This site asks a binder to cover a broad hydrophobic surface while accommodating charges of both signs around its rim. The target is a BlaI/MecI/CopY family transcriptional regulator from Massilistercora timonensis, and the binder is a 63-residue minibinder with two helices. All structures and binding effects here are computed, not measured, and may be mistaken.

Target sequence: MRKLTQKQLEVMKVLWDHNKPMISSEIEKSNPSFNTNTVQTCLRELLKKDYIQVADIVYSGTVLTRSYLPTFTKTEYLEEACNDIMGNGHDSFSLCASLIKEQTNMDDLAELEKMIEKRKLELKHD

Starting binder: SKREAKRILFLLVKLVFKYRYRKLIKQGASTEEIKDLRQTFMQFKMLFEDELEEEEEEEEEEQ

A model of the two together, with the target as the first chain:
């Protein structure tokens, strides 16, 4: 699974949400908690990992600067995270039984029960 | 609907995470293994909640 620190994830999220090449100054302005040093360090590390790429070289005022794009999508990262948490080859029924026995939060179980009942009704109409 | 399927998926991932997290602690798993699992889930949660908000806005505009 690809790995991101929290600050790297925050930078990637800005790039994914913008969905067009961004220069570093635009990234810095997108989040008040970002400072120049943090953003530049993240961009350097993400480039080294090939998690972002240089898209274009554009003018920022009179100076040429790099613009960036991600090399993978938010959806791809979500799928990797989901697969990592769910694990390979786990027994779904044994896992469900264990969750019930561990006295999982009753609000979560009630919500899950409602979703299952709704889906069953949808299938009956098919 | 696509949104309902995503909400079901999120709940399942959350429940599996809670189970695995408690199990790792009881088994005395390494600090690194526990932190890795928690970080992966927290990142999943943050990104997934953003996607749910975007779908709510799109549905409201269609009405």
């Amino acid at each position: 699974m690809r790995k991101l620190t929290q600050k790297q994830l925050e930078v990637m999220k800005v790039l994914w949400d913008h969905n067009k090449p961004m220069i570093s100054s635009e990234i810095e302005k997108s989040n008040p908690s970002f400072n120049t040093n943090t953003v530049q360090t993240c961009l350097r590390e993400l480039l080294k990992k090939d998690y972002i790429q240089v898209a274009d070289i554009v003018y920022s005022g009179t100076v040429l600067t790099r613009s960036y794009l991600p090399t993978f999508t938010k959806t791809e990262y979500l799928e990797e995270a989901c697969n990592d948490i769910m694990g390979n080859g786990h027994d779904s029924f044994s896992l469900c039984a264990s969750l019930i026995k561990e006295q999982t939060n009753m609000d979560d179980l009630a919500e899950l029960e409602k979703m299952i009942e709704k889906r069953k009704l949808e299938l009956k109409h098919d | 609907s696509k949104r309902e399927a995503k909400r079901i998926l999120f709940l399942l991932v959350k429940l599996v995470f809670k189970y695995r997290y408690r199990k790792l602690i009881k088994q005395g798993a390494s600090t690194e293994e526990i932190k890795d699992l928690r970080q992966t889930f927290m990142q999943f949660k943050m990104l997934f909640e953003d996607e749910l908000e975007e779908e709510e806005e799109e549905e409201e505009e269609e009405q």

Binder helix 1 runs along target residues from I85 to K118, while helix 2 covers target L9, W16 and the stretch from K74 to I85. Each mutant is compared with the parent sequence, the best design so far. Edited positions always belong to the binder.

## Mutant 1: positions 18 and 43

K to L at position 18 replaces a salt bridge partner of target D108. Q to G at position 43 removes a side chain that touches target L9 and hydrogen-bonds to Y77 and the L4 backbone. Predicted affinity is about the same, and the parent stays. L18 has no lasting contact and G43 only grazes the target. New links from binder Q39 to target Q6 and binder D50 to target K74 may compensate.

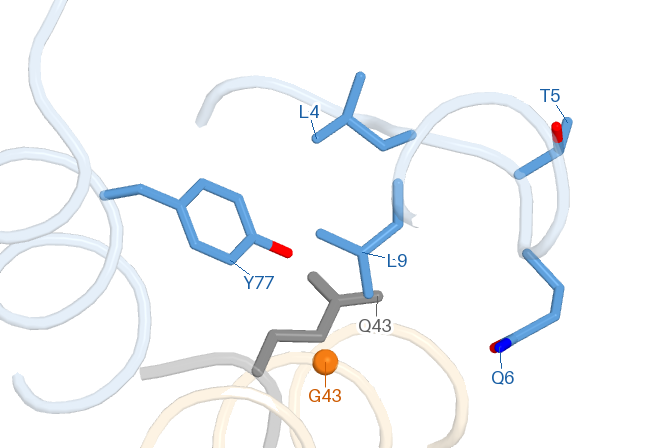
Q to G at position 43 near target L4, L9 and Y77, with the old side chain gray, the new one orange and target residues blue. Only one of the repeated predictions is pictured each time, with dashes for its possible hydrogen bonds; only those that persist from model to model count as bonds in the text.

## Mutant 2: positions 12, 20 and 40

The edits are L to Y at position 12, R to S at 20 and T to V at 40. L12 brushes target M86 and L112, R20 hydrogen-bonds to the backbone of target D84 and I85, and T40 rests against target M1, A81 and I85. The combination is predicted to destabilize the complex greatly and is dropped. No reliable pose emerges. Serine is probably too short to make arginine's backbone bonds, though the other edits could also be responsible.

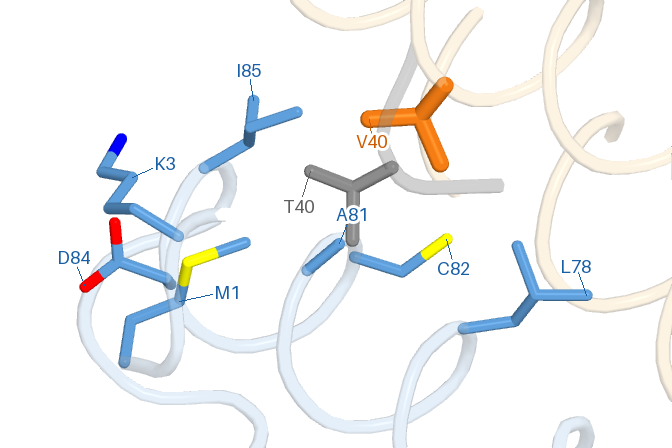
T to V at position 40, near target M1, A81 and I85.

## Mutant 3: positions 11 and 36

L to H at position 11 alters a contact with target D108, E111 and L112, while D to E at 36 lengthens a residue with no regular partner. The calculation is indifferent, so the parent remains. H11 lies against target E111 and M115, and E36 stays free. This partly charged edge seems to tolerate a polar ring.

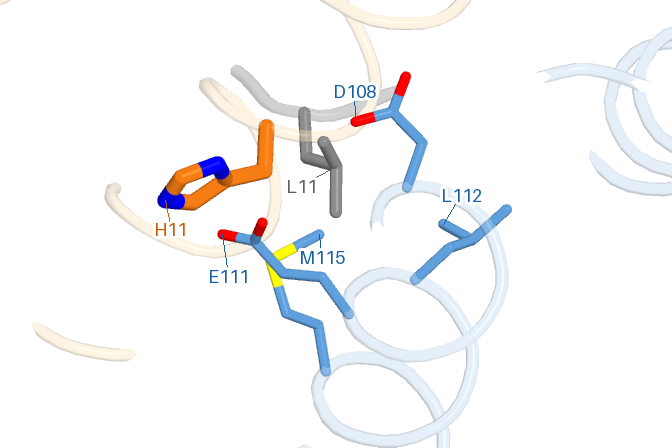
L to H at position 11, beside target D108, E111, L112 and M115.

## Mutant 4: positions 4, 9 and 19

This mutant combines E to M at position 4, L to P at 9 and Y to D at 19. E4 forms a salt bridge with target K118, L9 skims target C82, and Y19 lies against target S98 and E102. It is expected to be a much weaker binder and is discarded. Its placement is uncertain, but proline could disrupt helix 1, and aspartate would bring negative charge toward target E102.

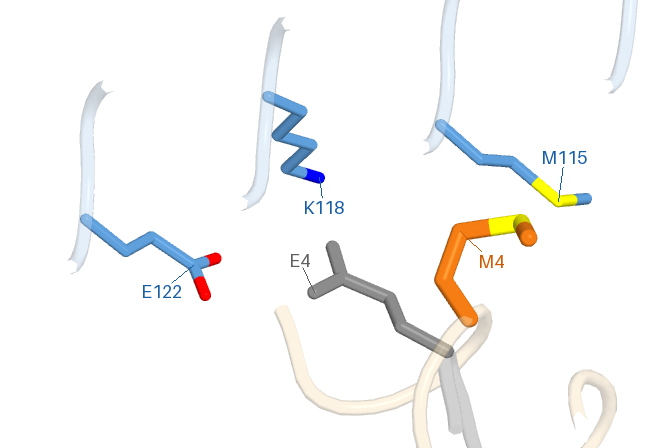
E to M at position 4, overlaid on the earlier pose near target M115, K118 and E122.

## Mutant 5: positions 14, 22 and 44

K to R at position 14 and R to V at 22 change the salt bridge partners of target D108 and E102, respectively. F to I at 44 changes a contact with target L78, A81 and C82. Predicted binding is essentially unchanged, and the parent is retained. Both bridges disappear, suggesting that they are dispensable. I44 keeps the ring's contacts and adds target I85, so a branched aliphatic group appears adequate here.

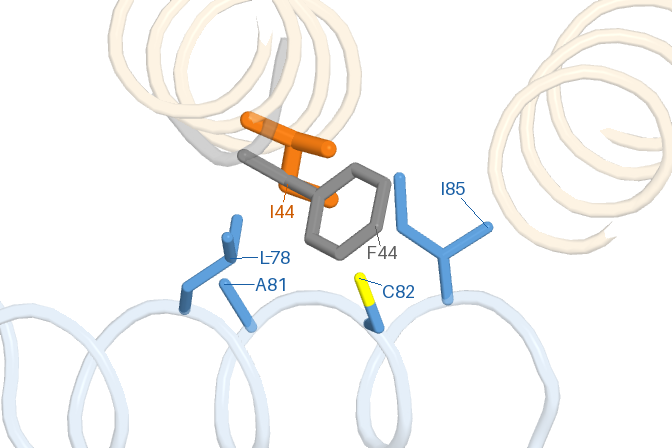
F to I at position 44, among target L78, A81, C82 and I85.

## Mutant 6: positions 8 and 48

I to L at position 8 edits a contact with target M115, and F to M at 48 edits one with target L78. Predicted affinity is higher, and this becomes the parent sequence. L8 has no consistent partner and M48 only grazes target L78, so the contacts do not explain the gain. Both new residues suit helices well, which may contribute.

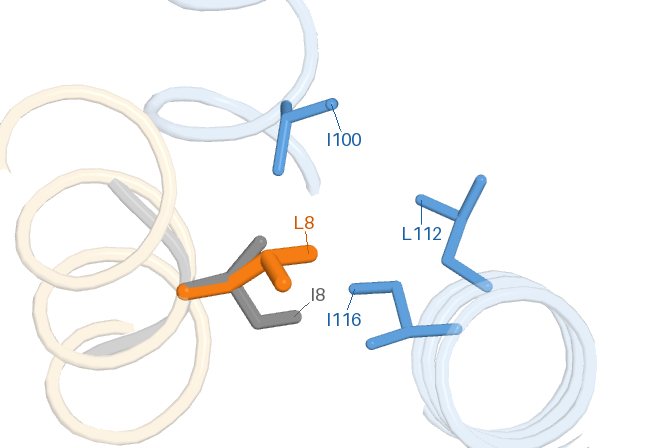
I to L at position 8 near target I100, L112 and I116, with the old binder overlaid on the new pose.

## Mutant 7: positions 1, 9 and 51

The edits are S to Y at position 1, L to K at 9 and E to W at 51. S1 lightly meets target M106 and L109, L9 brushes target C82, and E51 forms a salt bridge with target K74. The mutant is disfavored by the calculation and set aside. Y1 finds no partner, K9 presses against target C82, and W51 moves to target L78. Losing the bridge or placing lysine by a nonpolar surface could account for the decline.

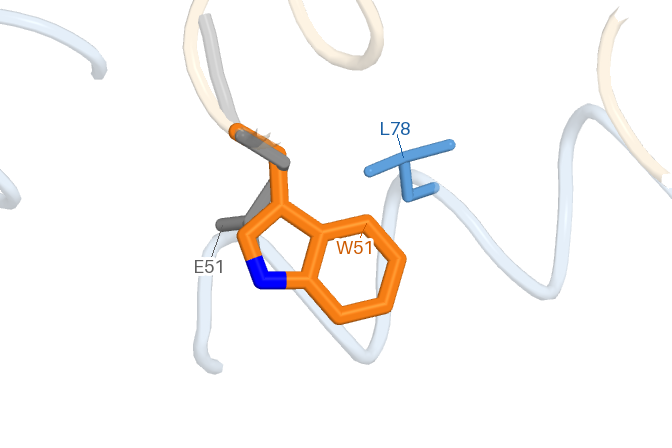
E to W at position 51 near target L78, with the old binder overlaid on the new pose.

## Mutant 8: positions 8, 9 and 11

Here the edits are L to N at position 8, L to I at 9 and L to K at 11. In this parent, only L9 reaches the target, glancing off C82. Predicted affinity holds level, and the parent is unchanged. I9 keeps that light contact while N8 and K11 remain unengaged, suggesting that positions 8 and 11 can accept polar groups.

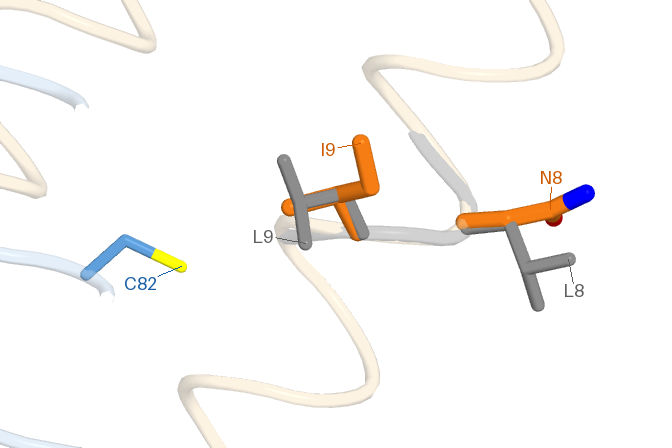
L to I at position 9 and L to N at 8 near target C82, with the old binder overlaid on the new pose.

## Mutant 9: positions 5, 11 and 43

A to S at position 5 alters a faint contact with target L109, and L to V at 11 changes an unengaged residue. Q to V at 43 replaces the amide bonded to target Y77 and the L4 backbone. The set is predicted to diminish binding and is not kept. S5 is free, V11 meets target E111 and M115, and V43 touches target M1 and Y77 without hydrogen bonds. Mutant 1 tolerates losing those bonds, so valine's branched shape or the accompanying loss of binder L47's contacts with target L9 and W16 may matter more.

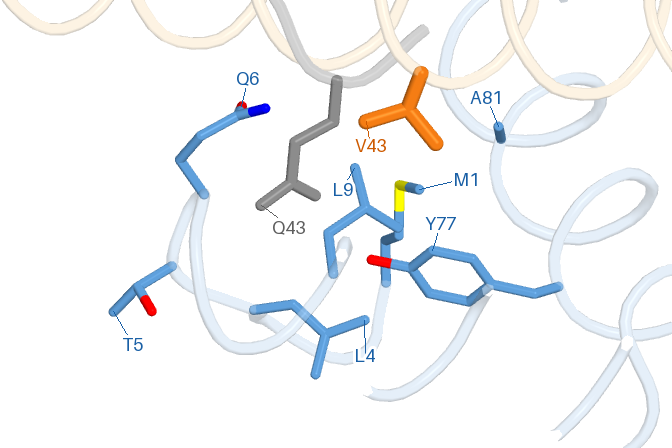
Q to V at position 43, near target M1, L4, L9 and Y77.

## Mutant 10: positions 47, 50 and 54

The edits are L to N at position 47, D to N at 50 and E to R at 54. L47 nestles among target L9, W16, K74, Y77 and L78, D50 pairs with target K13, and E54 sits near the like-charged target D17. Predicted affinity is far lower, and the parent stands. The binder has no dependable placement. An amide in leucine's hydrophobic niche is a plausible cause, perhaps compounded by neutralizing D50.

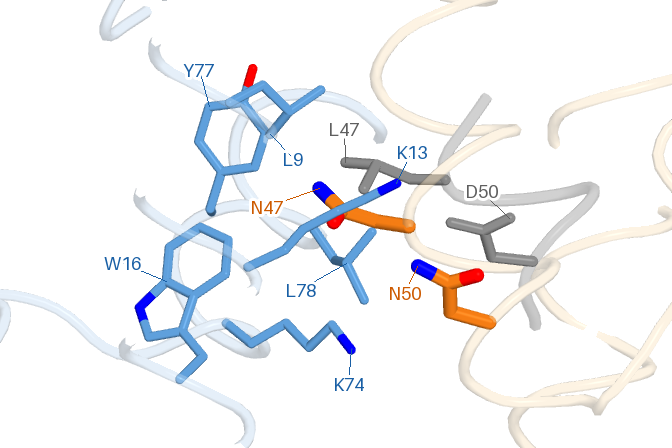
L to N at position 47 and D to N at 50, near target L9, K13, W16, Y77 and L78.

## Mutant 11: positions 7, 35 and 43

R to K at position 7 and K to Q at 35 change residues without regular target partners. Q to N at 43 shortens the amide bonded to target Y77 and the L4 backbone. Together they are predicted to stabilize the complex, giving a new parent sequence. K7 and Q35 stay free, while N43 keeps the hydrogen bonds and also lies against target Y77. Binder D36 gains a salt bridge with target K3, although binder E51 loses its bridge to K74. A snugger fit is plausible, but no edit is isolated.

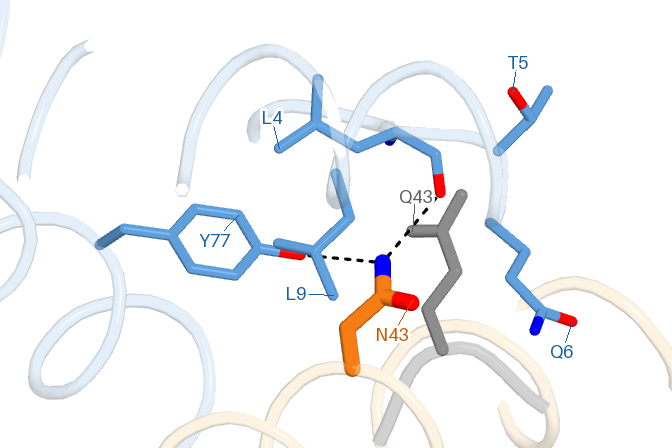
Q to N at position 43, beside target L4, L9 and Y77.

## Mutant 12: positions 37, 54 and 61

This mutant makes L to F at position 37, which touches target I85, along with E to K at 54 and E to A at 61, neither currently engaged. It is expected to be a stronger binder and becomes the parent sequence. F37 stays against target I85, A61 is free, and K54 forms a salt bridge with target D17 despite nearby K13 and K74. Binder F44 also reaches target I85, and binder E51 regains K74. Better charge pairing and fuller cover of I85 may both help.

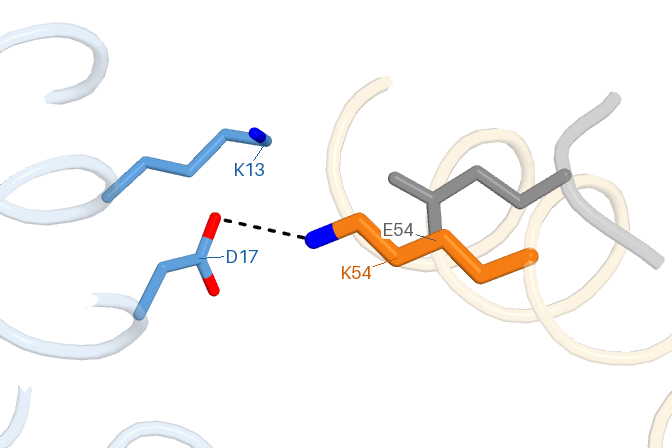
E to K at position 54, near target K13 and D17.

## Mutant 13: positions 20, 22 and 44

The edits are R to G at position 20, R to A at 22 and F to L at 44. R20 hydrogen-bonds to the backbone of target I85 and M86, R22 skims target E102, and F44 covers target L78, A81, C82 and I85. The calculation strongly disfavors this mutant, which is dropped. No trustworthy pose results. Since mutant 5 tolerates aliphatic residues at 22 and 44, suspicion falls on glycine, which removes the backbone bonds and can loosen a helix.

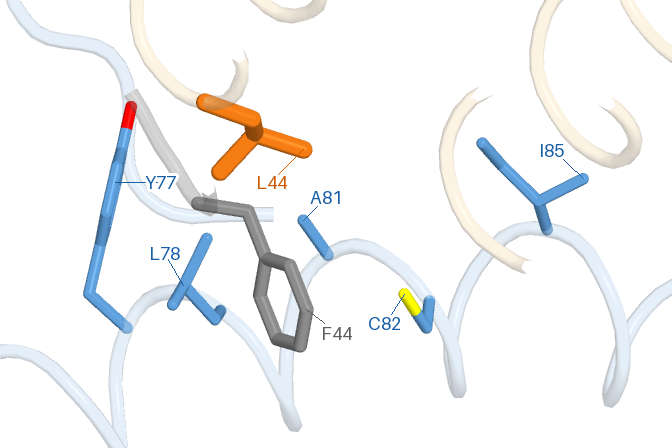
F to L at position 44, near target L78, A81, C82 and I85.

## Mutant 14: positions 22, 47 and 51

R to N at position 22 alters a slight contact with target E102. L to F at 47 enlarges the residue among target L9, K13, W16, Y77 and L78, and E to W at 51 replaces target K74's salt bridge partner. Predicted binding falls sharply, so the parent is kept. N22 and W51 make no lasting contacts. F47 retains leucine's neighbors and adds target K74, while binder D50 no longer lies against target K13. The ring may crowd its niche, though W51 also appears in disfavored mutant 7.

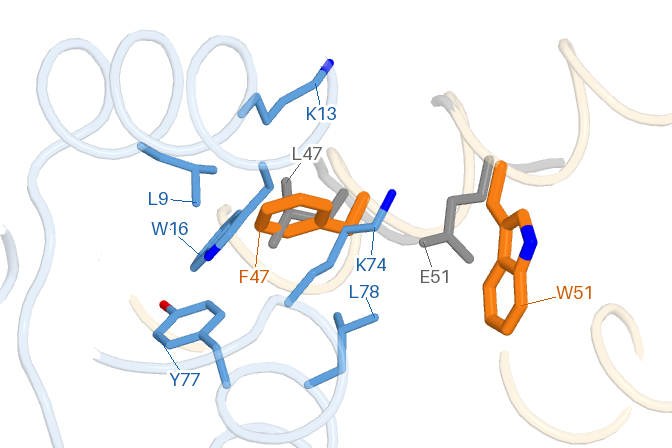
L to F at position 47 and E to W at 51, near target L9, W16, K74, Y77 and L78.

## Mutant 15: positions 15, 40 and 44

The edits are L to K at position 15, T to W at 40 and F to Y at 44. L15 rests on target D108, T40 on target A81 and I85, and F44 on target L78, A81, C82 and I85. They are predicted to destabilize the complex severely and are not adopted. K15 only brushes target L99 and D108, W40 adds target M1, and Y44 loses target C82 and I85. Binder N43 also loses its bond to target Y77, suggesting that the added bulk displaces helix 2.

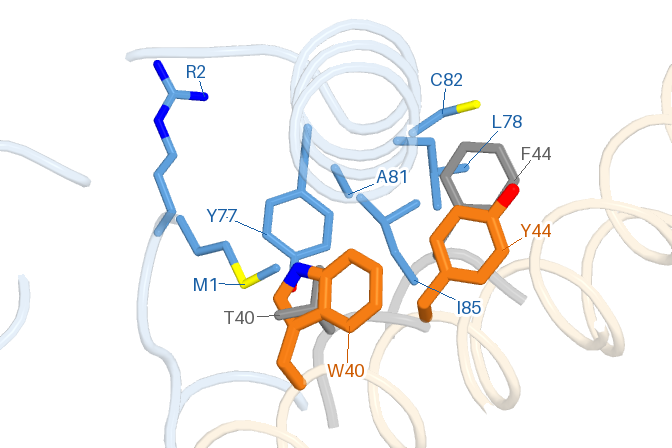
T to W at position 40 and F to Y at 44, near target M1, L78, A81, C82 and I85.

## Mutant 16: positions 4, 16 and 17

This mutant carries E to Q at position 4, V to H at 16 and F to N at 17. E4 pairs with target K118, V16 contacts target M86 and L99, and F17 grazes target I85. Predicted affinity is lower, and the parent remains. Q4 touches target K118 without a salt bridge, and N17 still grazes target I85. H16 adds target L95 and hydrogen bonds to the I85 and M86 backbone, but these may not repay the lost bridge or the burial of a polar ring.

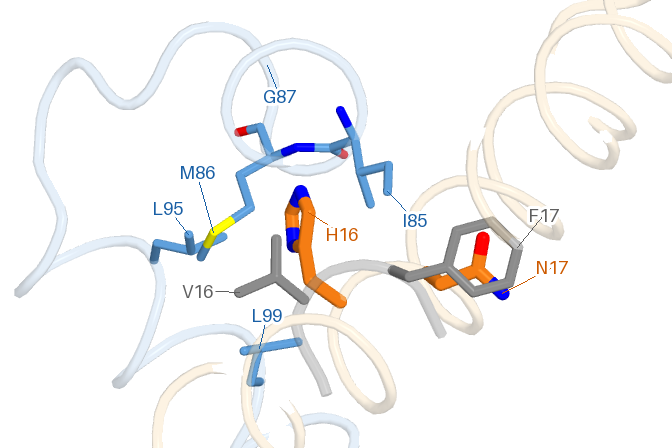
V to H at position 16 and F to N at 17, near target I85, M86, L95 and L99.

## What the predictions favor

The best design is mutant 12, which includes the edits of mutants 6 and 11. It has a confidently modelled interface and much higher predicted affinity than the start.

Final binder: SKREAKKLLFLLVKLVFKYRYRKLIKQGASTEEIQDFRQTFMNFKMLMEDELEKEEEEEEAEQ

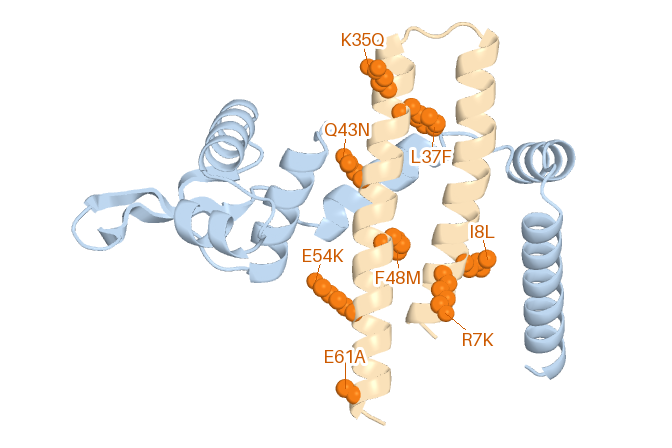
The final complex, with the target pale blue, the binder pale orange and side chains that differ from the start as orange spheres.

Because edits come in groups, preferences at single positions are inferences. The predictions favor a hydrophobic core on helix 2: leucine at 47 by target W16 and Y77, phenylalanine or isoleucine at 44 over target L78 to I85, and a compact residue at 40. Binder V13, F37 and F41 also cover target I85, while V16 meets target M86 and L99.

Around this core, the favored design has arginine at 20 and asparagine at 43 to hydrogen-bond with the target backbone. Acids at binder positions 4, 36, 50 and 51 face target K118, K3, K13 and K74, respectively, and lysine at 54 faces target D17. Positions 8, 11, 14, 18 and 22 appear more forgiving.

The calculations argue against combinations that shorten R20, put proline in helix 1, add bulk at 40, 44 or 47, place polar groups at 16 or 47, or trade E51 for tryptophan.